Designing a minibinder against HycA

The target is the formate hydrogenlyase regulator HycA, from Enterobacteriaceae: MTISELSVKAEFIADRHRRLQSQWHTYCNTLVQAITLSKYKLHHAISCEPEEGLSFYLFDHFIIRVVQAPDFNCHTIHYRLETRDGKESALIASAELDHKGMLDGQIANQDRPAVLEHYLSKIGKIYDCLYEAIEKDRPLEIADFAPDCAGLVLA

The starting binder is: NEIDPEGRPIIRRPVGHAEYEFIIDEKAKTVTIEILNLDTGIESRVRIYAEDYEDYVADLLRQ

In silico complex, binder last:
Amino acid sequence: MTISELSVKAEFIADRHRRLQSQWHTYCNTLVQAITLSKYKLHHAISCEPEEGLSFYLFDHFIIRVVQAPDFNCHTIHYRLETRDGKESALIASAELDHKGMLDGQIANQDRPAVLEHYLSKIGKIYDCLYEAIEKDRPLEIADFAPDCAGLVLA
Amino acid sequence: NEIDPEGRPIIRRPVGHAEYEFIIDEKAKTVTIEILNLDTGIESRVRIYAEDYEDYVADLLRQ
């Protein structure tokens, strides 16, 4: 019976979508909790709303946005850096989060210390670039943060 | 359980090096946590669904 077969497929699709979205919410909550509980002074001002991803404001000028890619059943999380005035942005890094809650295949997305370390590894370049520019008394451009590996990197 | 379910801040107090204010919205089933980091002066606003906020709040107040 094709109706029974279609129903099984529909339930599978709905379940995978629900699980992936649930893992995205868990990741966002875990990361925010890890940052707010951390004794590290990252100077993140946090803005977190349900369903909208995370925005971390830095030094009154920059925003780190952590967003789920918009495609259906897409496992990709994007870490973007924007200027607060909205004129510039760049993709800094990406990660994968599957329906089972595995971040880049190795980290459980409920593990606050591991999620924090993973996050810092994705955005740490921002601090490196800011530190160097300020130490040399140079203004900074968003293009200085963009990785050359936005999905086109060859081994 | 220190959070007033009526959607109003239950407490605002320093815990470690931060001050917290908790705002519960029973209709939206969310908790808004306003945080002032006393070491840096940075203010944050975190709004989450209420399902597991008790564990998080307990951790915040314990530090």

All structures and outcomes here are computed predictions, and nothing has been measured in a lab.

1. The starting binder is our first reference, the design a candidate has to beat. We change Y to F at position 56, in the binder's helix, where tyrosine lies against target Q33 and L37 and hydrogen-bonds to T36. The candidate ranks worse, and the prediction cannot place it reliably. Phenylalanine lacks only the hydroxyl, so the bond to T36 probably matters here.

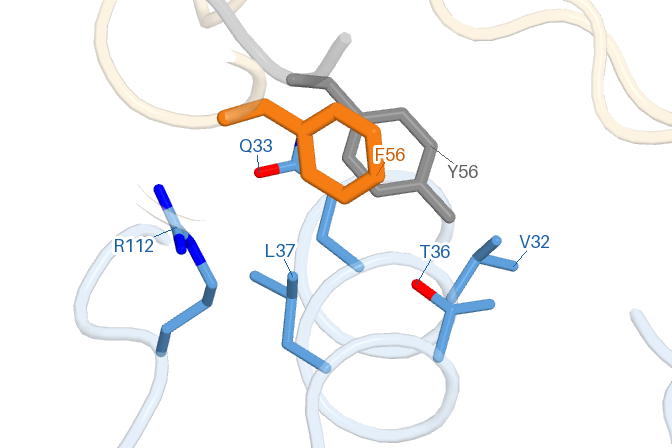
Y to F at position 56, with the old side chain gray, the new one orange, and target residues including Q33, T36 and L37 blue. Only one of the repeated predictions is pictured each time, with dashes for its possible hydrogen bonds; the text goes by what most predictions agree on, which may be fewer bonds.

2. Next comes Y to K at position 56, putting a flexible, charged side chain where the ring meets target Q33, T36 and L37. Computed binding goes down, and no dependable pose emerges. Lysine can donate hydrogen bonds, but presumably cannot stand in for a flat ring with a precisely held hydroxyl.

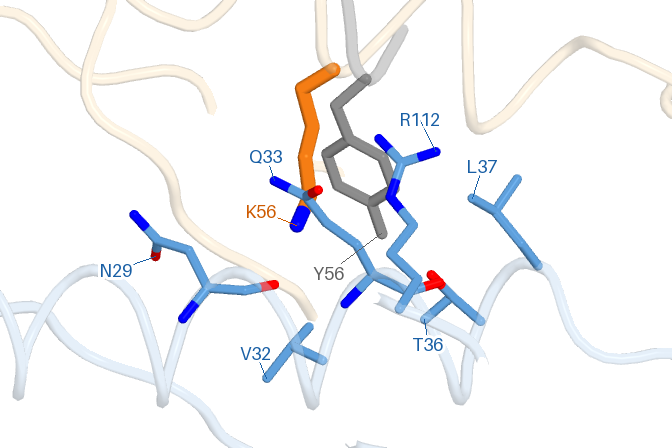
Y to K at position 56, overlaid on the earlier pose near target Q33, T36 and L37.

3. Further along the helix, we change D to W at position 59. The aspartate touches target L37 and forms a salt bridge with R112. This replacement is expected to hurt. The binder's placement becomes uncertain, perhaps because the charge pair is gone, perhaps because tryptophan is too bulky.

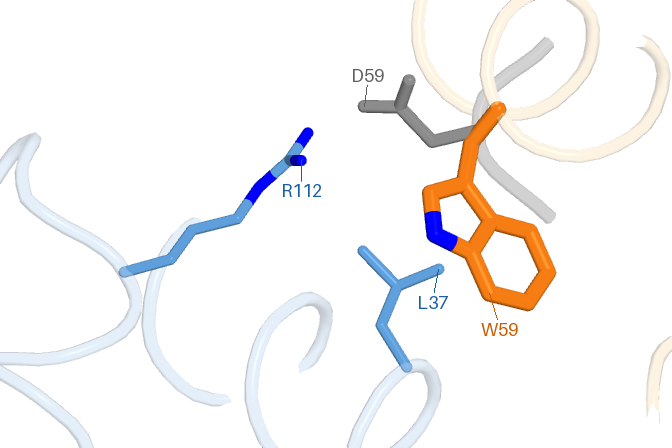
D to W at position 59, overlaid on the earlier pose beside target L37 and R112.

4. In the binder's fifth strand, we try E to S at position 43, where glutamate only grazes target A45 and I46. The ranking is about the same, and the reference stays. Serine brushes the same residues, suggesting that this side chain contributes little to the interface.

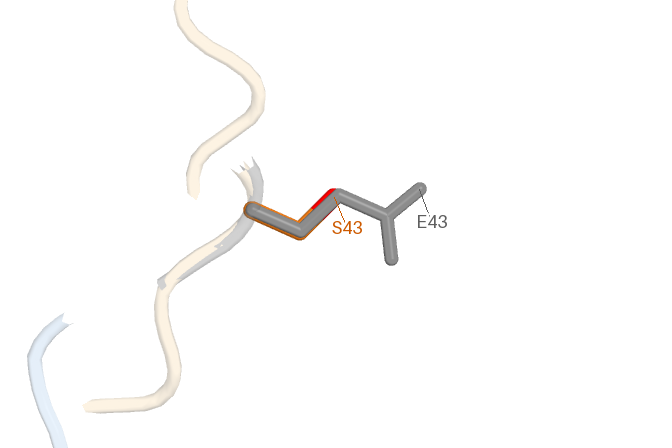
E to S at position 43, with no target residue close enough to be drawn.

5. With Y to A at position 56, a methyl group replaces the side chain that contacts target Q33, T36 and L37. The candidate comes out behind in the prediction, without a trustworthy pose. Together, the replacements here suggest that the site favors a ring and a hydroxyl in combination.

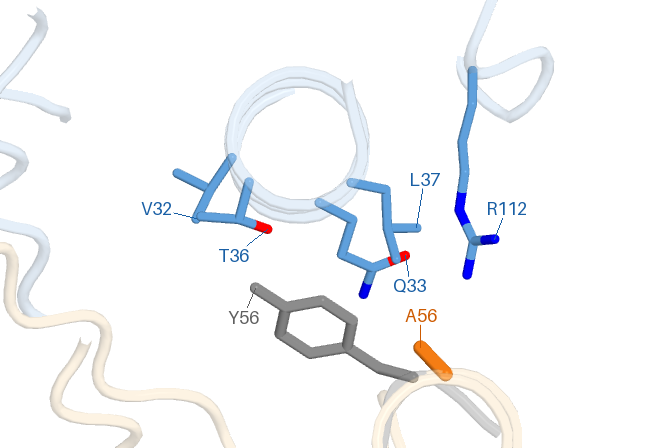
Y to A at position 56, overlaid on the earlier pose near target Q33, T36 and L37.

6. We change L to F at position 60, a helix residue resting on target L37. Computed binding is essentially unchanged, so leucine stays. The pose shifts, however, and F60 meets target Q33. Binder Y56 loses its contacts with target Q33, T36 and L37, while binder V15 and Y20 reach L37 and Y20 hydrogen-bonds to T36. These gains and losses may roughly cancel.

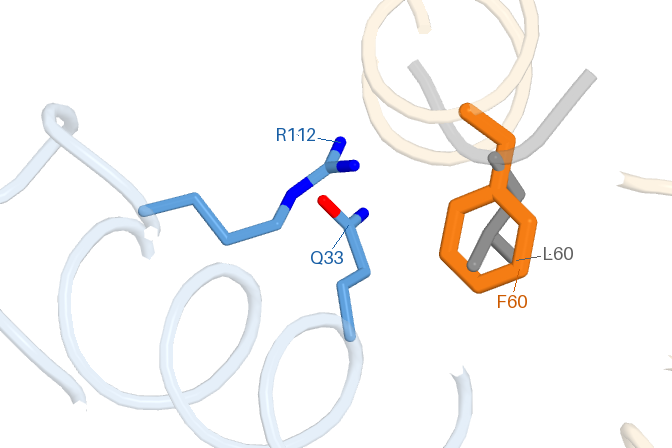
L to F at position 60 near target Q33 and R112, with the old binder overlaid on the new pose.

7. Now we try D to E at position 52, a helix residue with no consistent target contact. The candidate ranks far better and becomes the reference. E52 only brushes target H25, but other contacts rearrange. Binder Y20 takes over from Y56 the hydrogen bond to target T36 and the packing against L37. Binder Y56 gains target N29, and binder D59 leaves L37. The longer side chain may favor this new seating, since its own light contact hardly explains so large a gain.

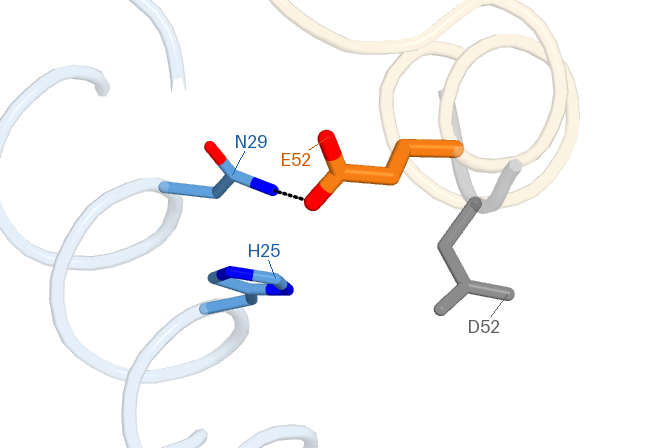
D to E at position 52 near target H25 and N29, with the old binder overlaid on the new pose.

8. On this reference, we repeat Y to F at position 56. The tyrosine now lies against target N29 and Q33, and its backbone hydrogen-bonds to Q33. The candidate is predicted to bind far worse and has no reliable placement. Phenylalanine could in principle make these same contacts, so they do not explain the need for the hydroxyl.

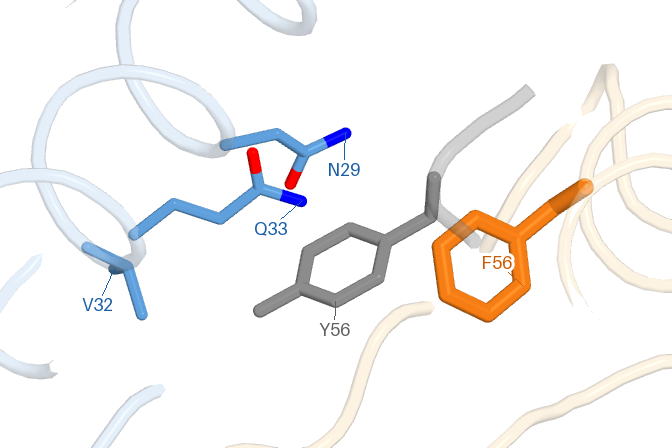
Y to F at position 56, overlaid on the earlier pose beside target N29, V32 and Q33.

9. In the binder's third strand, we change Y to W at position 20, where tyrosine hydrogen-bonds to target T36 and touches L37. Computed binding goes up, and W20 is carried forward. Tryptophan spreads across target Q33, T36 and L37, and its broader ring probably covers this helix face well enough to outweigh the lost hydrogen bond. Elsewhere, binder Y49 gains contact with target H25, while binder R62 loses a hydrogen bond to the backbone of target Q110.

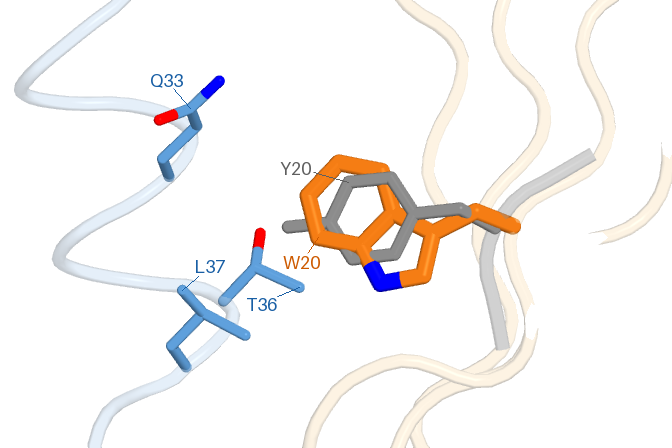
Y to W at position 20, with target Q33, T36 and L37.

10. With W20 in place, we try Y to F at position 56, where the tyrosine still meets target N29 and Q33. The candidate falls far behind in the prediction, and its pose is uncertain. The larger ring at position 20 apparently does not make the hydroxyl dispensable.

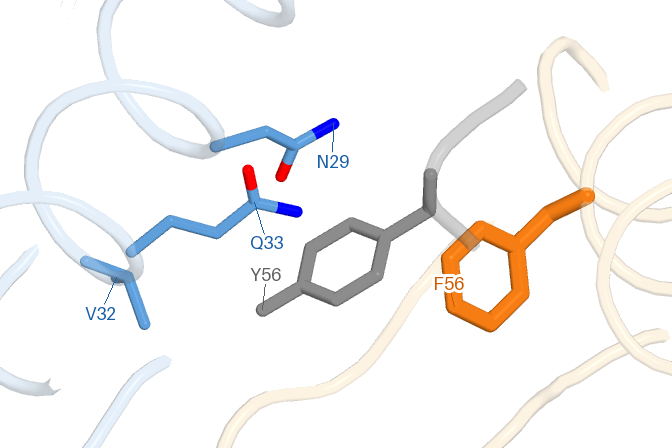
Y to F at position 56, superimposed on the earlier pose with target N29, V32 and Q33.

11. In a binder loop, we change T to L at position 40, where threonine sits against target K41. This ranks far worse. The binder adopts a different pose, with L40 just grazing target R84. A larger, purely hydrophobic side chain may fit poorly where a small polar one lies beside lysine.

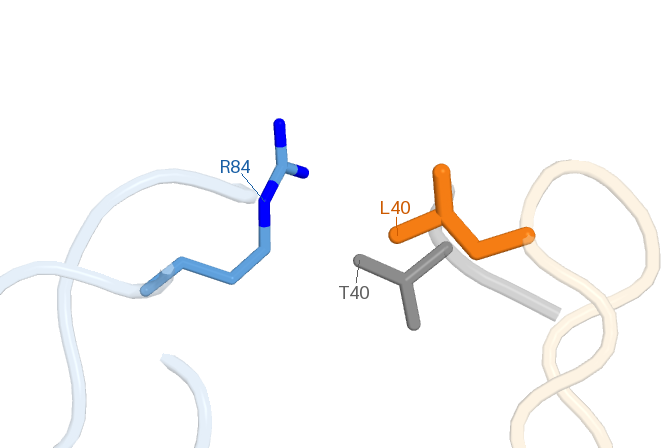
T to L at position 40 near target R84, with the old binder overlaid on the new pose.

12. Back in the helix, we try D to N at position 59. In the current reference, the aspartate hydrogen-bonds through its backbone to target R112, without the original salt bridge. The replacement is expected to help, and it joins the reference. N59 keeps the same backbone bond, so the contacts do not account for the gain. Unlike tryptophan, asparagine removes the charge while preserving size and polarity, which may suit this spot.

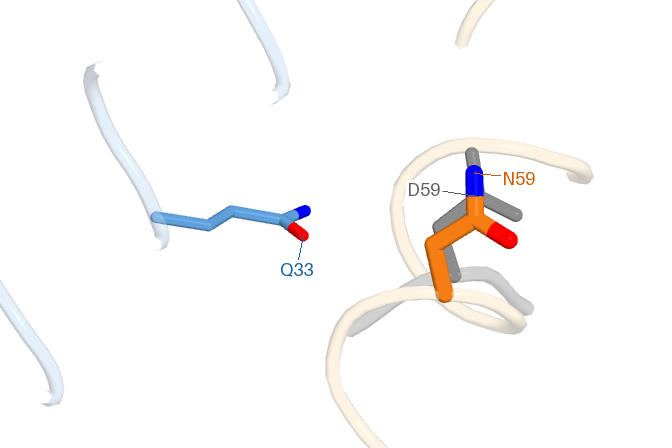
D to N at position 59, with target Q33.

13. Alongside N59, we again change Y to F at position 56, the residue contacting target N29 and Q33. Computed binding drops sharply, and the prediction settles on no clear pose. The preference for tyrosine holds across these backgrounds, although the hydroxyl's role in this one remains unexplained.

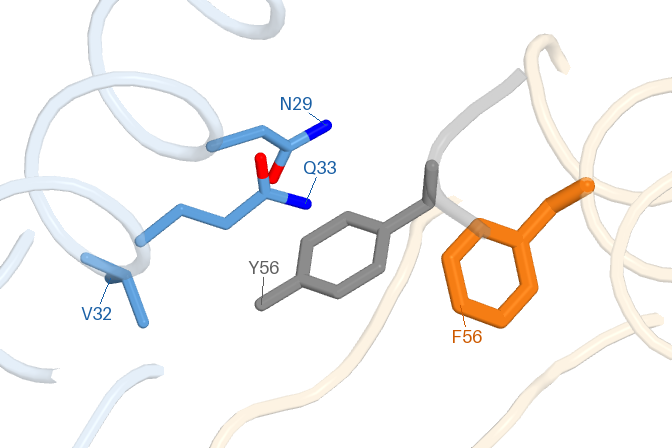
Y to F at position 56, laid over the earlier pose next to target N29, V32 and Q33.

14. We also revisit T to L at position 40, the loop contact with target K41. The candidate is predicted to bind far worse. Again the binder sits differently, this time with L40 against target D60 and R84 and its backbone hydrogen-bonded to R84. These new contacts apparently cannot make up for leaving the reference arrangement.

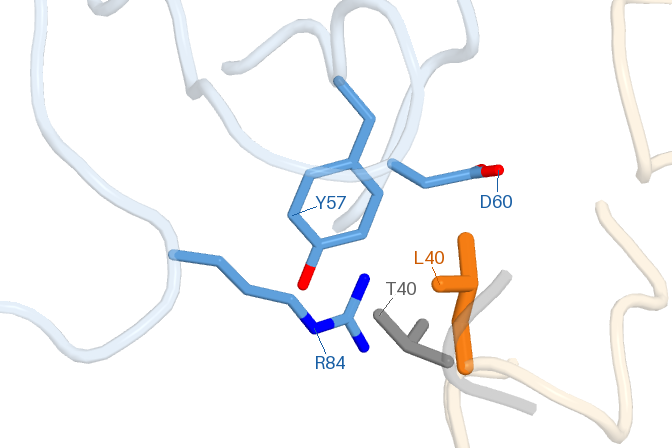
T to L at position 40 near target Y57, D60 and R84, with the old binder overlaid on the new pose.

15. Next is W to S at position 20, where the ring covers target Q33, T36 and L37. The ranking is far worse, and the binder cannot be placed with confidence. Serine is probably too small to span that surface, consistent with tryptophan's earlier advantage over tyrosine.

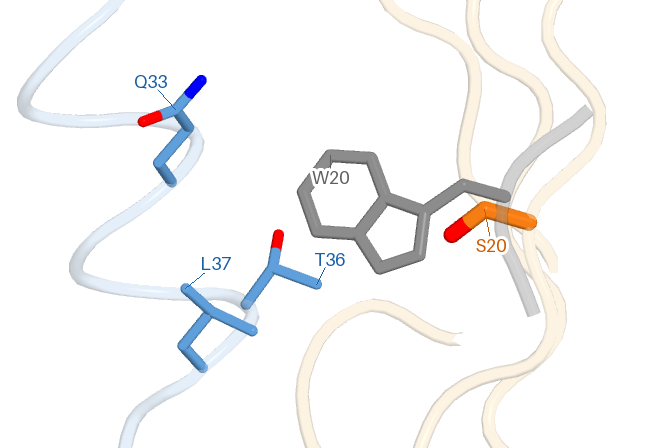
W to S at position 20, overlaid on the earlier pose with target Q33, T36 and L37.

16. We change E to L at position 52. By now the glutamate rests against target H25 and hydrogen-bonds to N29. This replacement is expected to hurt badly, and it yields no dependable pose. Leucine's side chain cannot form that bond and aspartate is shorter, so the site seems to need both reach and a polar tip.

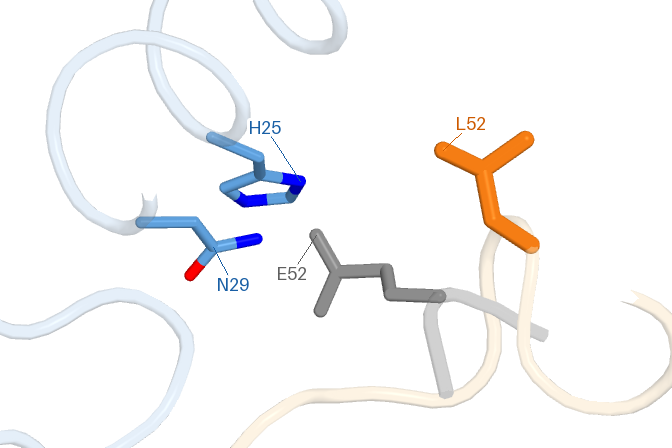
E to L at position 52, overlaid on the earlier pose beside target H25 and N29.

17. We try L to Q at position 60, where leucine now contacts target Q33 and L37. The candidate comes out far behind in the prediction, with its placement unresolved. Since phenylalanine is tolerated in the starting design, the likely requirement is a hydrophobic side chain against this stretch of target helix.

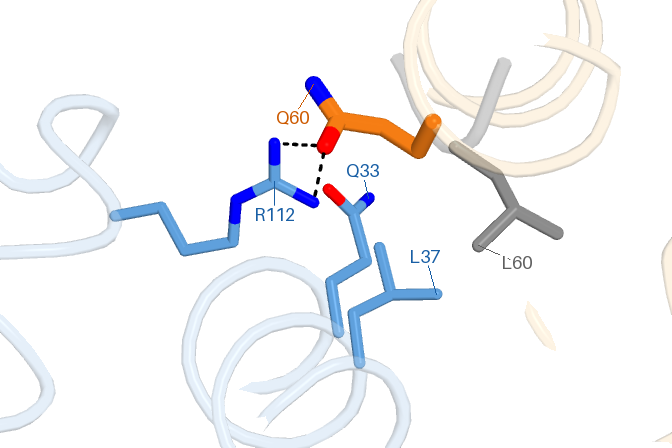
L to Q at position 60, with target Q33, L37 and R112.

18. In the fifth strand, we change R to I at position 47. The arginine pairs backbone to backbone with target C48, lies along E49 and P50, and forms a salt bridge with E49. Computed binding goes down steeply, leaving no reliable pose. Isoleucine generally suits strands and retains the backbone groups, so the loss probably reflects arginine's charge, its length, or both.

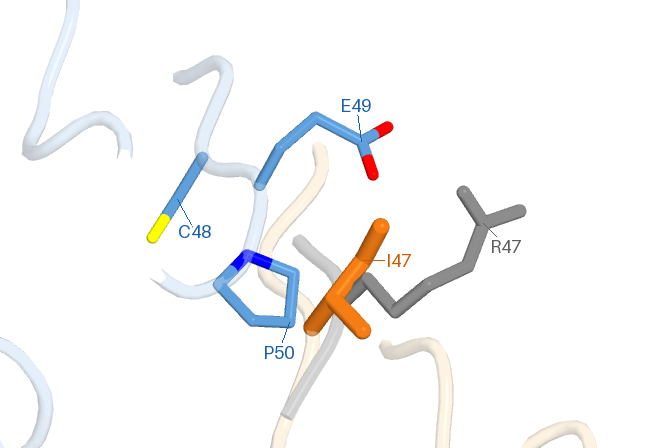
R to I at position 47, overlaid on the earlier pose with target C48, E49 and P50.

19. In the fourth strand, we change N to D at position 37, where asparagine makes no lasting target contact. The candidate ranks better and becomes the reference. D37 lies against target K41 and forms a salt bridge with it. The two side chains are nearly the same shape, so the added negative charge is the likely cause.

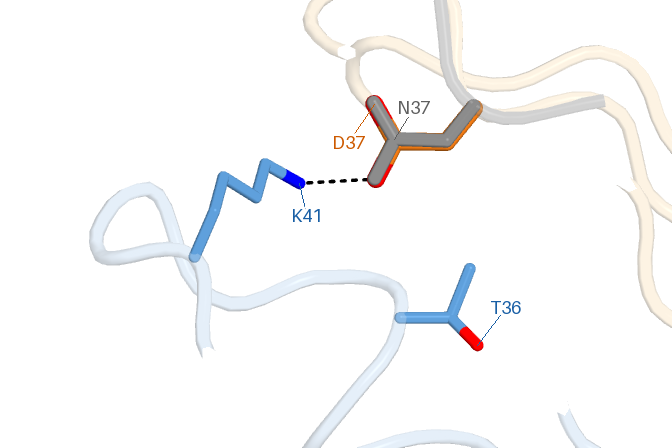
N to D at position 37, with target T36 and K41.

The best design overall is: NEIDPEGRPIIRRPVGHAEWEFIIDEKAKTVTIEILDLDTGIESRVRIYAEEYEDYVANLLRQ

It carries D to E at position 52, Y to W at position 20, D to N at position 59 and N to D at position 37. It ranks far better than the start, and its interface is predicted with confidence.

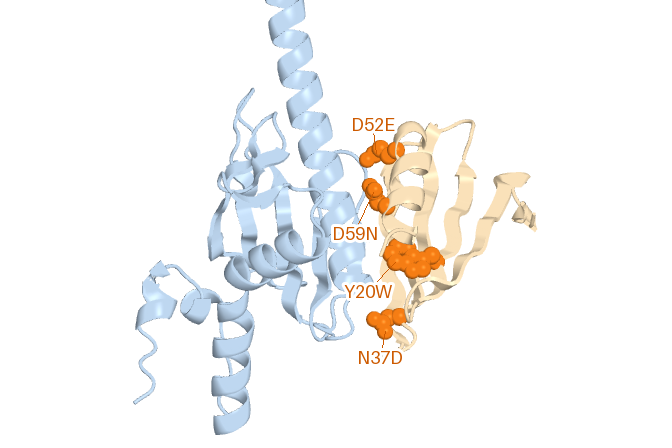
The whole final complex, with the target pale blue, the binder pale orange, and side chains that differ from the start as orange spheres.

So what does HycA want from a binder? The predictions favor strand pairing, with the backbones of binder R45 and R47 bonded to target I46 and C48. Binder I42, S44, V46 and Y49 add contacts around this pairing, though no candidate tests them. Complementary charges are favored on either side: arginine at binder position 47 for target E49, and aspartate at position 37 for target K41.

Along the target helix from H25 to L37, the predictions favor a binder with a broad aromatic ring at position 20, a long polar glutamate at 52, tyrosine specifically at 56 and a hydrophobic residue at 60. Nearby, a modest, neutral asparagine is preferred at 59, and in the loop by target K41 and H43, threonine is preferred at binder position 40.

The predictions argue against removing the hydroxyl at 56, shrinking 20, putting leucine at 40 or 52, making 60 polar, placing tryptophan at 59, or trading the arginine at 47 for a short hydrophobic side chain.